Antibody mutations at the surface of a nuclease

The target is a nuclease from Alphaproteobacteria, possibly a single domain of it: MNLALALLAALSLTVTDGDTVRLGDERIRLIGVDTPEVRRPKCKAEKMLGDRATIYVKARLATAKDVQINRDGVDRYGRTLAHVVLDGEDLGKALIDAGLGMEYYGGRRGWKWC

The starting antibody, numbered sequentially along each chain: VH: EVQLQESGPSLVKPSQTLSLTCSVTGDSVTSGYWSWIRKFPGNKLEYMGYINFNGDTYYHPSLKSRISITRDTSKNQYYLQLNSVTTEDTATYYCASLREGVWGAGTTVTVSS VL: DIVLTQSPATLSVTPGDSVSLSCRASQSVFDLLHWYQQKSHESPRLLIKYASTRMSGIPSRFSGSGSGTDFTLSINSVETEDFGMYFCQQTFDLPYTFGGGTKLEIK

Here is the predicted structure of the unmutated complex.
Amino acid sequence: MNLALALLAALSLTVTDGDTVRLGDERIRLIGVDTPEVRRPKCKAEKMLGDRATIYVKARLATAKDVQINRDGVDRYGRTLAHVVLDGEDLGKALIDAGLGMEYYGGRRGWKWC
Amino acid sequence: EVQLQESGPSLVKPSQTLSLTCSVTGDSVTSGYWSWIRKFPGNKLEYMGYINFNGDTYYHPSLKSRISITRDTSKNQYYLQLNSVTTEDTATYYCASLREGVWGAGTTVTVSS
Amino acid sequence: DIVLTQSPATLSVTPGDSVSLSCRASQSVFDLLHWYQQKSHESPRLLIKYASTRMSGIPSRFSGSGSGTDFTLSINSVETEDFGMYFCQQTFDLPYTFGGGTKLEIK
């Protein structure tokens, strides 16, 4: 049930922004990555980069064959914390490698999008 | 092991509607993204659009007024409808799984009087 | 639309030669660039996904590299079964687009 359900669920993922996806009513925050904000960006550069990160995640989900969701906790906003693995590659790592996100595990950010 | 097969007419008259069927085995049309792609004489490829797991569609802007992509989940099929065709729509039409990168064999459609 | 420009248009080689095929994008597509092979009277066959991931069943003589705007498909020691058409596709932004192709033919 768990593995088969996870595969079906992953094919139904929708994208909120570069580090947040949805499986139905479940909001999933990617572990290990921070992407620029798209809803309340602090500058034009942040909006542009955040939009590109969002497009990237949508494109990866559309073409991914194998999708795994490795859940590990819930944040203070009620979002499920998870690694989303696409065709054997962690989506958070893919975002970082693409220059669309920064490594982040909580706490103070050492980067600026602006 | 996903297989796709196109079917439909090979000759369509100008101003008529081109209708093609893609039959899918080895996967469900209710999961993933299902595409139509065409190859013109001279080997130019055009991505026409898709229908996805939610039934949402995307259509290439140049075709948006004429194209419709639909599905029948009970038959595990999806369909291309292209209205008001001209000789410029002469092409080989492929259905494809975006997720698997698997294409059908293609069906050549000639638009001619 | 993102334009993909493939070069050369034709490669004439002898079996055993090694070749490189180029695909250049008009703007960054990140790693969302894929390579297909199409032989005469066959459907396209996905060789490489995400710029460098070789698909299951594809011989190890095929490899892909690049990111952003500049991508290469390499075939080490071409075999007679490799002759045919090769094209790239980007899936970063809609409409998805294809390159014009490179024909690999026997010299």

All structures and binding changes here are computer predictions, not measurements.

What happens with heavy R99K + light F92L, when heavy R99 rests against target L11, A64 and K65, and light F92 against target I55 and Y56? The candidate is computed to be favorable and becomes the parent sequence, on which further mutations are made. Heavy K99 now meets target T63, light L92 keeps only I55, and light Y50 gains a hydrogen bond to the target R60 backbone. Smaller side chains may let the loops settle, though neither mutation is tested alone.

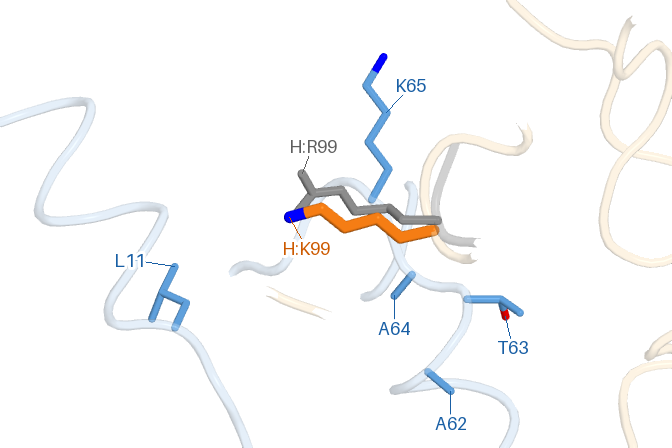
Heavy R99K near target T63, A64 and K65, with the old side chain gray, the new one orange and target residues blue. These views use one predicted model apiece and draw its polar contacts as dashes; the text follows the consensus of the predictions, so the two can differ.

How does heavy L98P + light Q27H fare, given that heavy L98 packs against target A62 and T63 and light Q27 has no steady contact? It is computed to be unfavorable. Proline only grazes those residues, light H27 remains out of contact, and light Y50 loses its packing on T63. Proline's short, rigid ring probably replaces leucine poorly.

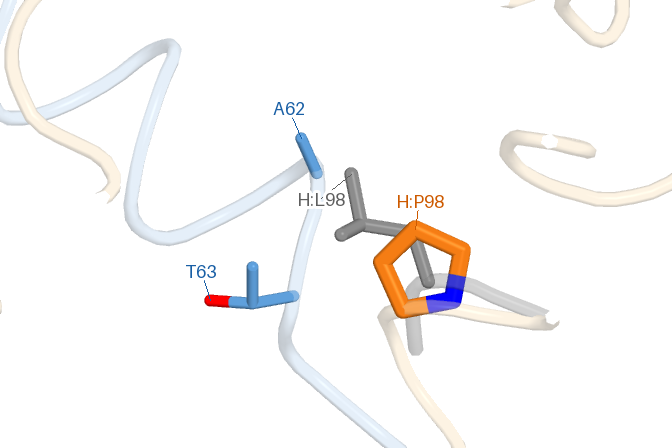
Heavy L98P beside target A62 and T63.

Heavy N54 grazes target T14, and light T91 lies against target T63. What follows from heavy N54Q + light T91D? The pair is computed to be strongly unfavorable, with no reliable binding arrangement. Burying a charge against T63 is a plausible cost, although the heavy mutation may contribute.

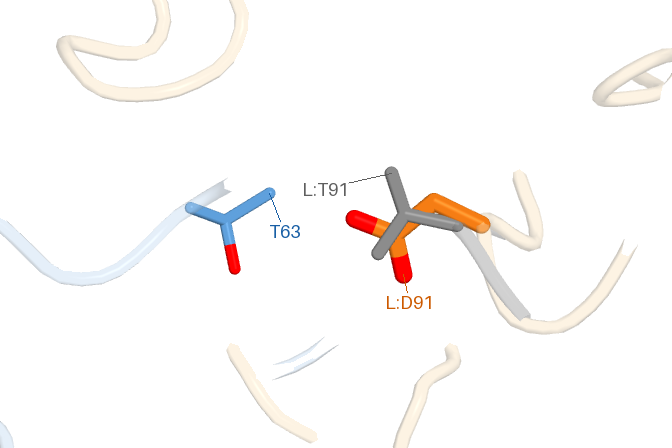
Light T91D beside target T63.

Light K49, a framework residue, packs on target T63, hydrogen-bonds to its backbone and forms a salt bridge with target D87, while light Y96 brushes target A62. What does light K49I + Y96F do? It is computed to be strongly unfavorable, and the antibody cannot be placed confidently. Isoleucine can make neither of lysine's polar bonds, which may explain the result.

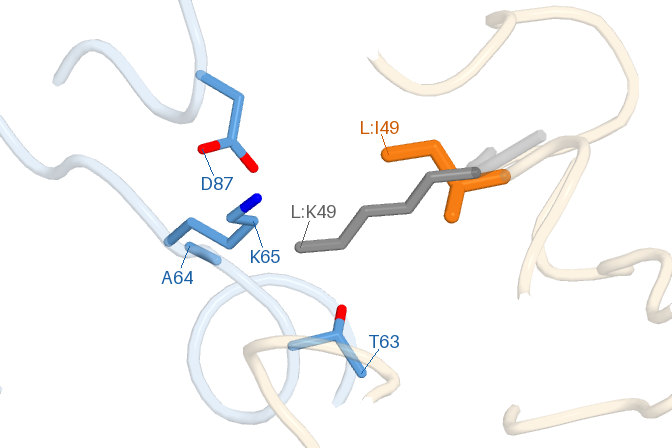
Light K49I with target T63 and D87.

What about heavy S31P + light D31L? Heavy S31 has no steady contact, whereas light D31 packs against and hydrogen-bonds to target Y56 and forms a salt bridge with target R60, despite sitting near the negative target E89. The candidate is computed to be strongly unfavorable and yields no dependable pose. Leucine lacks aspartate's charge and hydrogen bonding, but proline could also distort the heavy loop.

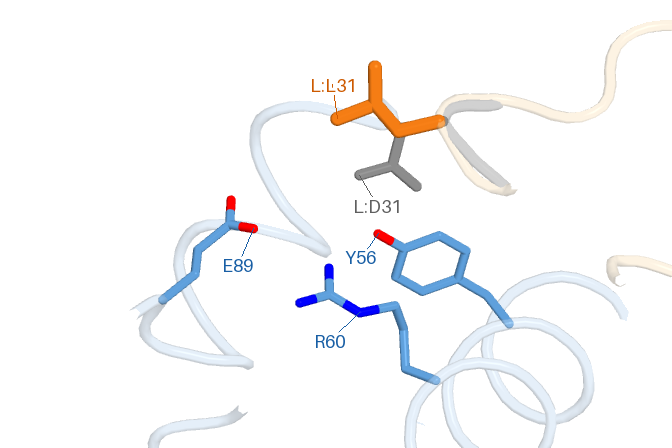
Light D31L, overlaid on the parent pose, near target Y56, R60 and E89.

How does heavy S31P + light D31F compare, replacing the same free serine and the same aspartate bound to target Y56 and R60? This too is computed to be strongly unfavorable, with the pose uncertain. A ring apparently cannot stand in for the carboxylate, though the shared proline clouds that inference.

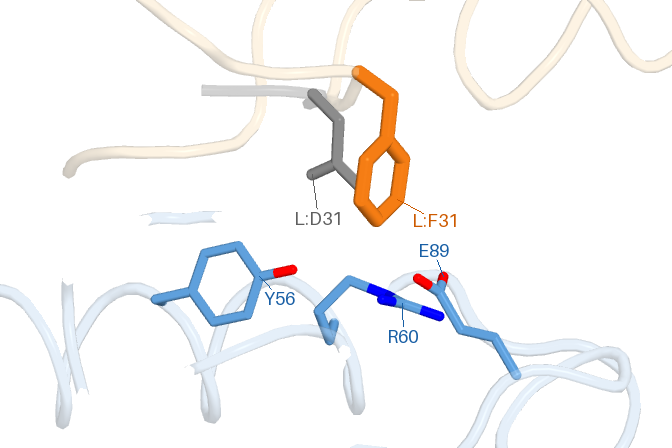
Light D31F near target Y56, R60 and E89.

In the parent sequence, heavy F53 lies on target S12 and T14, and light D31 holds target Y56 and R60. What comes of heavy F53Y + light D31G? The change is computed to be strongly unfavorable. The antibody shifts, heavy Y53 meets target L11, light G31 makes no steady contact, and light Y50 loses its bond to the R60 backbone. With no proline involved, the missing aspartate looks more clearly responsible.

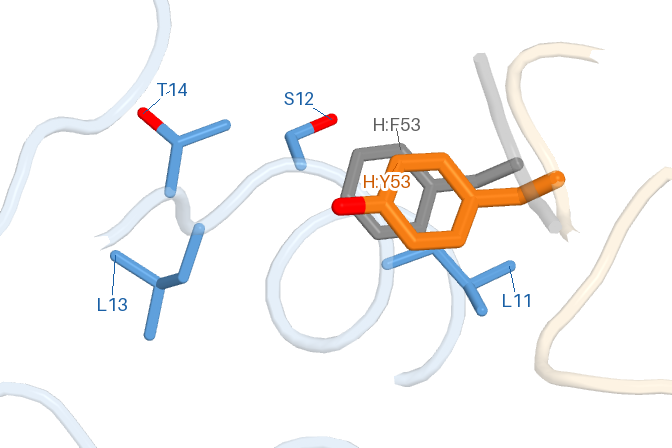
Heavy F53Y beside target L11, S12 and T14.

What is the effect of heavy F53Q + L98D, which replaces the ring on target S12 and T14 and the leucine on target A62 and T63? It is computed to be strongly unfavorable, and no trustworthy pose emerges. Aspartate would pay to shed water against alanine's methyl group, so position 98 is a reasonable suspect.

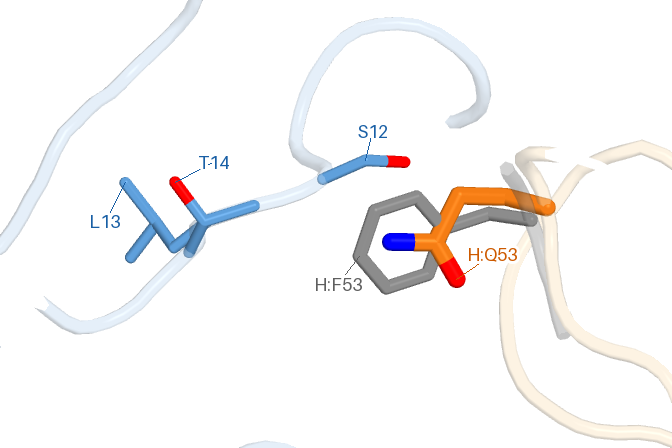
Heavy F53Q, overlaid on the parent pose, beside target S12 and T14.

And heavy F53Q + light Y50Q? Heavy F53 touches target S12 and T14, while light Y50 packs on target R60 and T63 and hydrogen-bonds to both. This candidate is computed to be favorable and becomes the parent sequence. Heavy Q53 meets target L11, and light Q50 packs against and hydrogen-bonds to R60, although light D31 loses its salt bridge. These contacts do not clearly explain the gain, but tolerance of F53Q points to L98D as the previous candidate's problem.

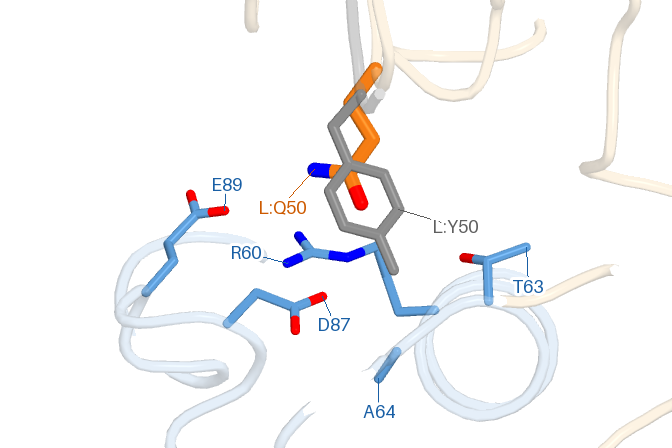
Light Y50Q near target R60 and T63.

Light L32 sits against target Y56 and R60, and light Q50 bonds to R60. How does light L32T + Q50V turn out? It is computed to be favorable, and both mutations enter the parent sequence. Light T32 retains both contacts, light V50 packs on R60, light D31 regains its salt bridge, and light K49 packs on target D87. Heavy Q53 leaves target L11, and heavy K99 and light K49 stop packing on target T63. The compact pair may give R60 room to reach the aspartate.

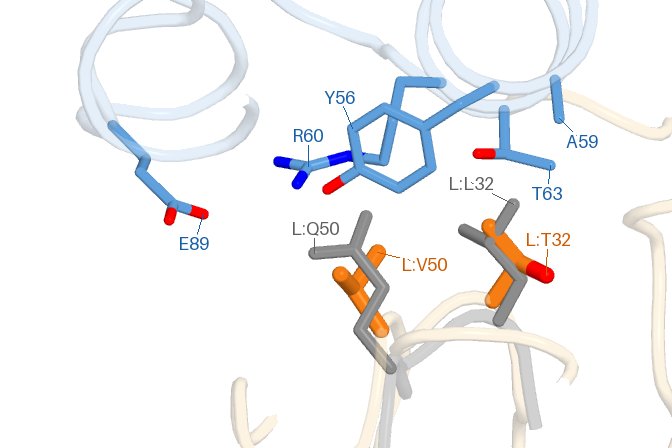
Light L32T + Q50V around target Y56 and R60.

Light F30 spans target R52, Y56, A98 and L100, beside light D31 on Y56 and R60. What does light F30V + D31F bring? The outcome is computed to be strongly unfavorable, without a credible pose. Moving the ring along by one position probably sacrifices both broad packing and aspartate's polar bonds.

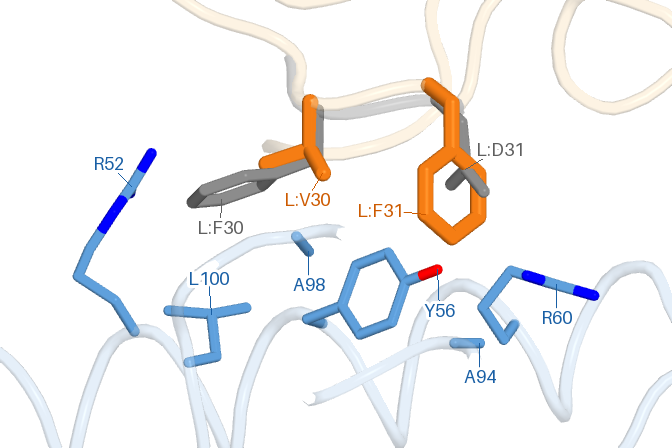
Light F30V + D31F, overlaid on the parent pose, near target R52, Y56, R60 and L100.

What of light F30S + V50I, which alters that same ring and the valine against target R60? It is computed to be unfavorable. Light S30 reaches only target Y56, light I50 still touches R60, and light K49 stops packing on target D87. Serine probably leaves the hydrophobic patch at target A98 and L100 uncovered.

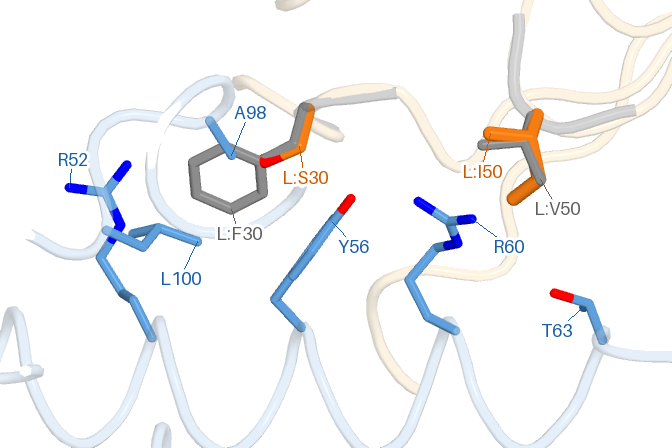
Light F30S + V50I near target Y56, R60, A98 and L100.

Heavy S31 has no steady partner, and heavy Y33 rests on target A62. Where does heavy S31R + Y33S lead? It is computed to be roughly neutral, so the parent sequence stays. Heavy R31 reaches target L11 and heavy K99 regains target T63, while heavy S33 and L98 lack steady contacts and light K49 loses its packing on target D87. Gains may offset losses, or these contacts may matter little.

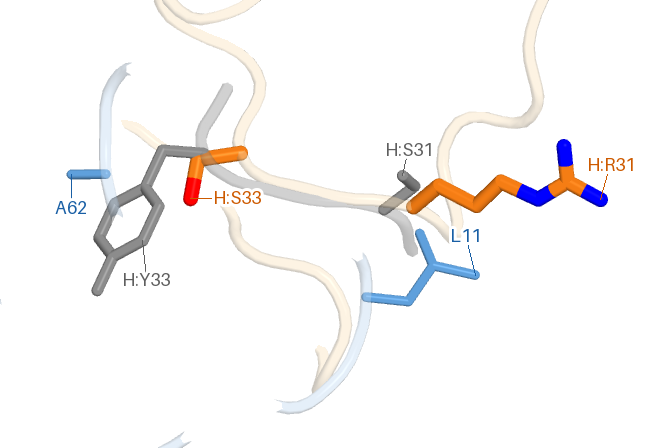
Heavy S31R + Y33S near target L11 and A62.

How does heavy K99I + light T32V fare, when heavy K99 only skims target A62 through K65 and light T32 packs on target Y56 and R60? The pair is computed to be strongly unfavorable, leaving the pose unresolved. The contacts offer little explanation, since the lysine is peripheral and valine resembles threonine in shape.

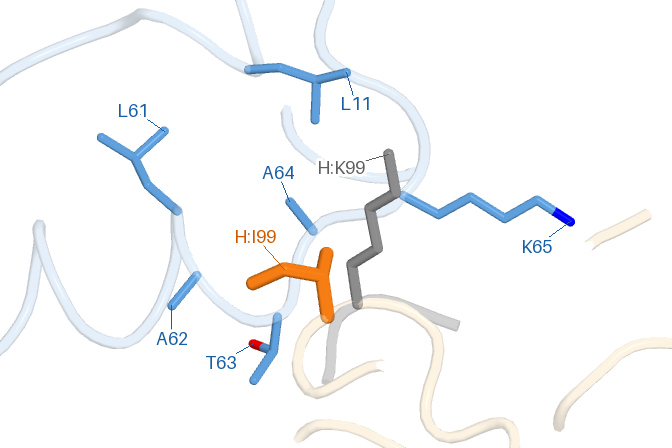
Heavy K99I, overlaid on the parent pose, beside target A62 through K65.

What if heavy K99Y + light V50Q replaces that lightly touching lysine and the valine on target R60? The result is computed to be unfavorable. Heavy Y99 packs on target T63, A64 and K65, light Q50 touches R60 without its earlier hydrogen bond, and light K49 trades packing on target D87 for T63. The added contact does not yield a net gain, and either mutation could be responsible.

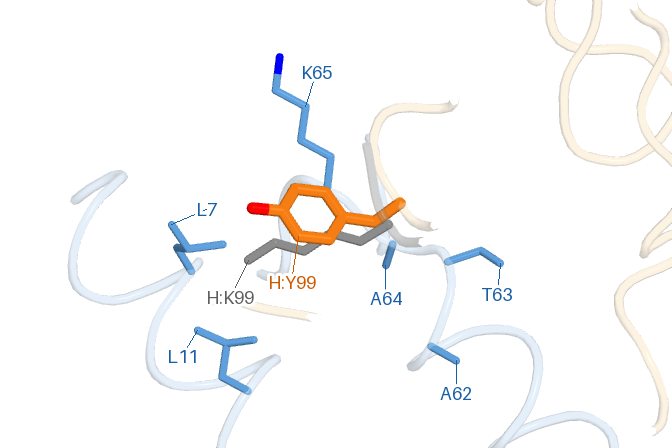
Heavy K99Y beside target T63, A64 and K65.

Heavy E100 forms a salt bridge with target K65, and light K49 bonds to target D87 and the T63 backbone. What happens with heavy E100Q + light K49V? It is computed to be strongly unfavorable. Heavy Q100 still packs on K65 and heavy K99 gains target A64, but light V49 has no steady contact. Losing two salt bridges at once is the likely cause.

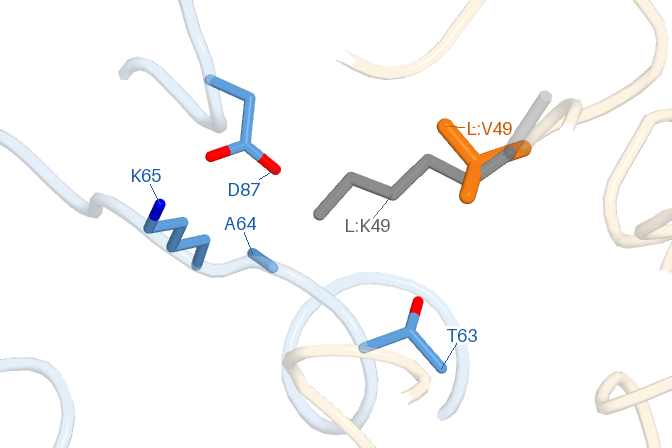
Light K49V near target T63 and D87.

What results from heavy E100D + light D31Y, which changes the partner of target K65 and the partner of target Y56 and R60? It is computed to be strongly unfavorable, with no convincing pose. The shorter acid may not reach K65, and tyrosine cannot supply a negative charge for R60.

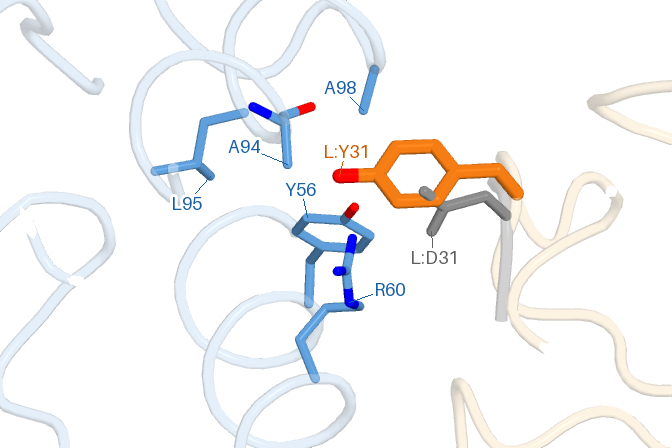
Light D31Y, overlaid on the parent pose, near target Y56 and R60.

The best design carries heavy F53Q + R99K and light L32T + Y50V + F92L. It has a confidently modelled interface and is computed to be far more favorable than the start: VH: EVQLQESGPSLVKPSQTLSLTCSVTGDSVTSGYWSWIRKFPGNKLEYMGYINQNGDTYYHPSLKSRISITRDTSKNQYYLQLNSVTTEDTATYYCASLKEGVWGAGTTVTVSS VL: DIVLTQSPATLSVTPGDSVSLSCRASQSVFDTLHWYQQKSHESPRLLIKVASTRMSGIPSRFSGSGSGTDFTLSINSVETEDFGMYFCQQTLDLPYTFGGGTKLEIK

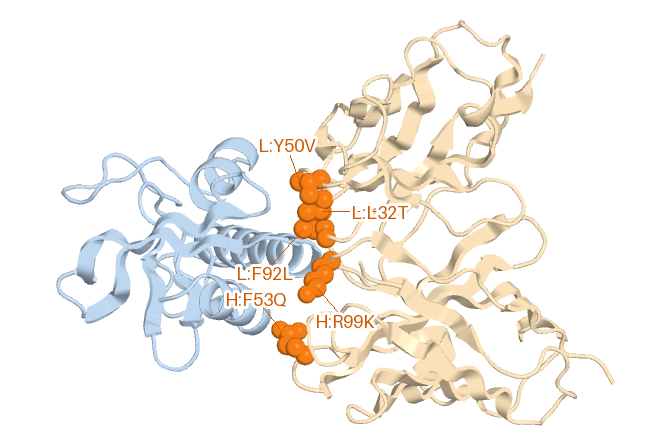
The final complex, with the target pale blue, the antibody pale orange and side chains that differ from the start as orange spheres.

The predictions favor a binder that covers the target helix running from R52 to T63 and matches the charges around it. That means aspartate at light 31 for target Y56 and R60, lysine at light 49 for target D87 and the T63 backbone, and glutamate at heavy 100 for target K65. They also favor an aromatic ring at light 30 over target Y56, A98 and L100, compact threonine and valine at light 32 and 50 around R60, and uncharged packing from heavy L98 and light T91 at target T63 and from light L92 at target I55.

They disfavor removing the paired charges, shrinking light F30, and placing acids or proline against target A62 and T63. Because every candidate changes two residues, these preferences are inferences, best supported at light D31 and K49, where several different replacements accompany large predicted losses.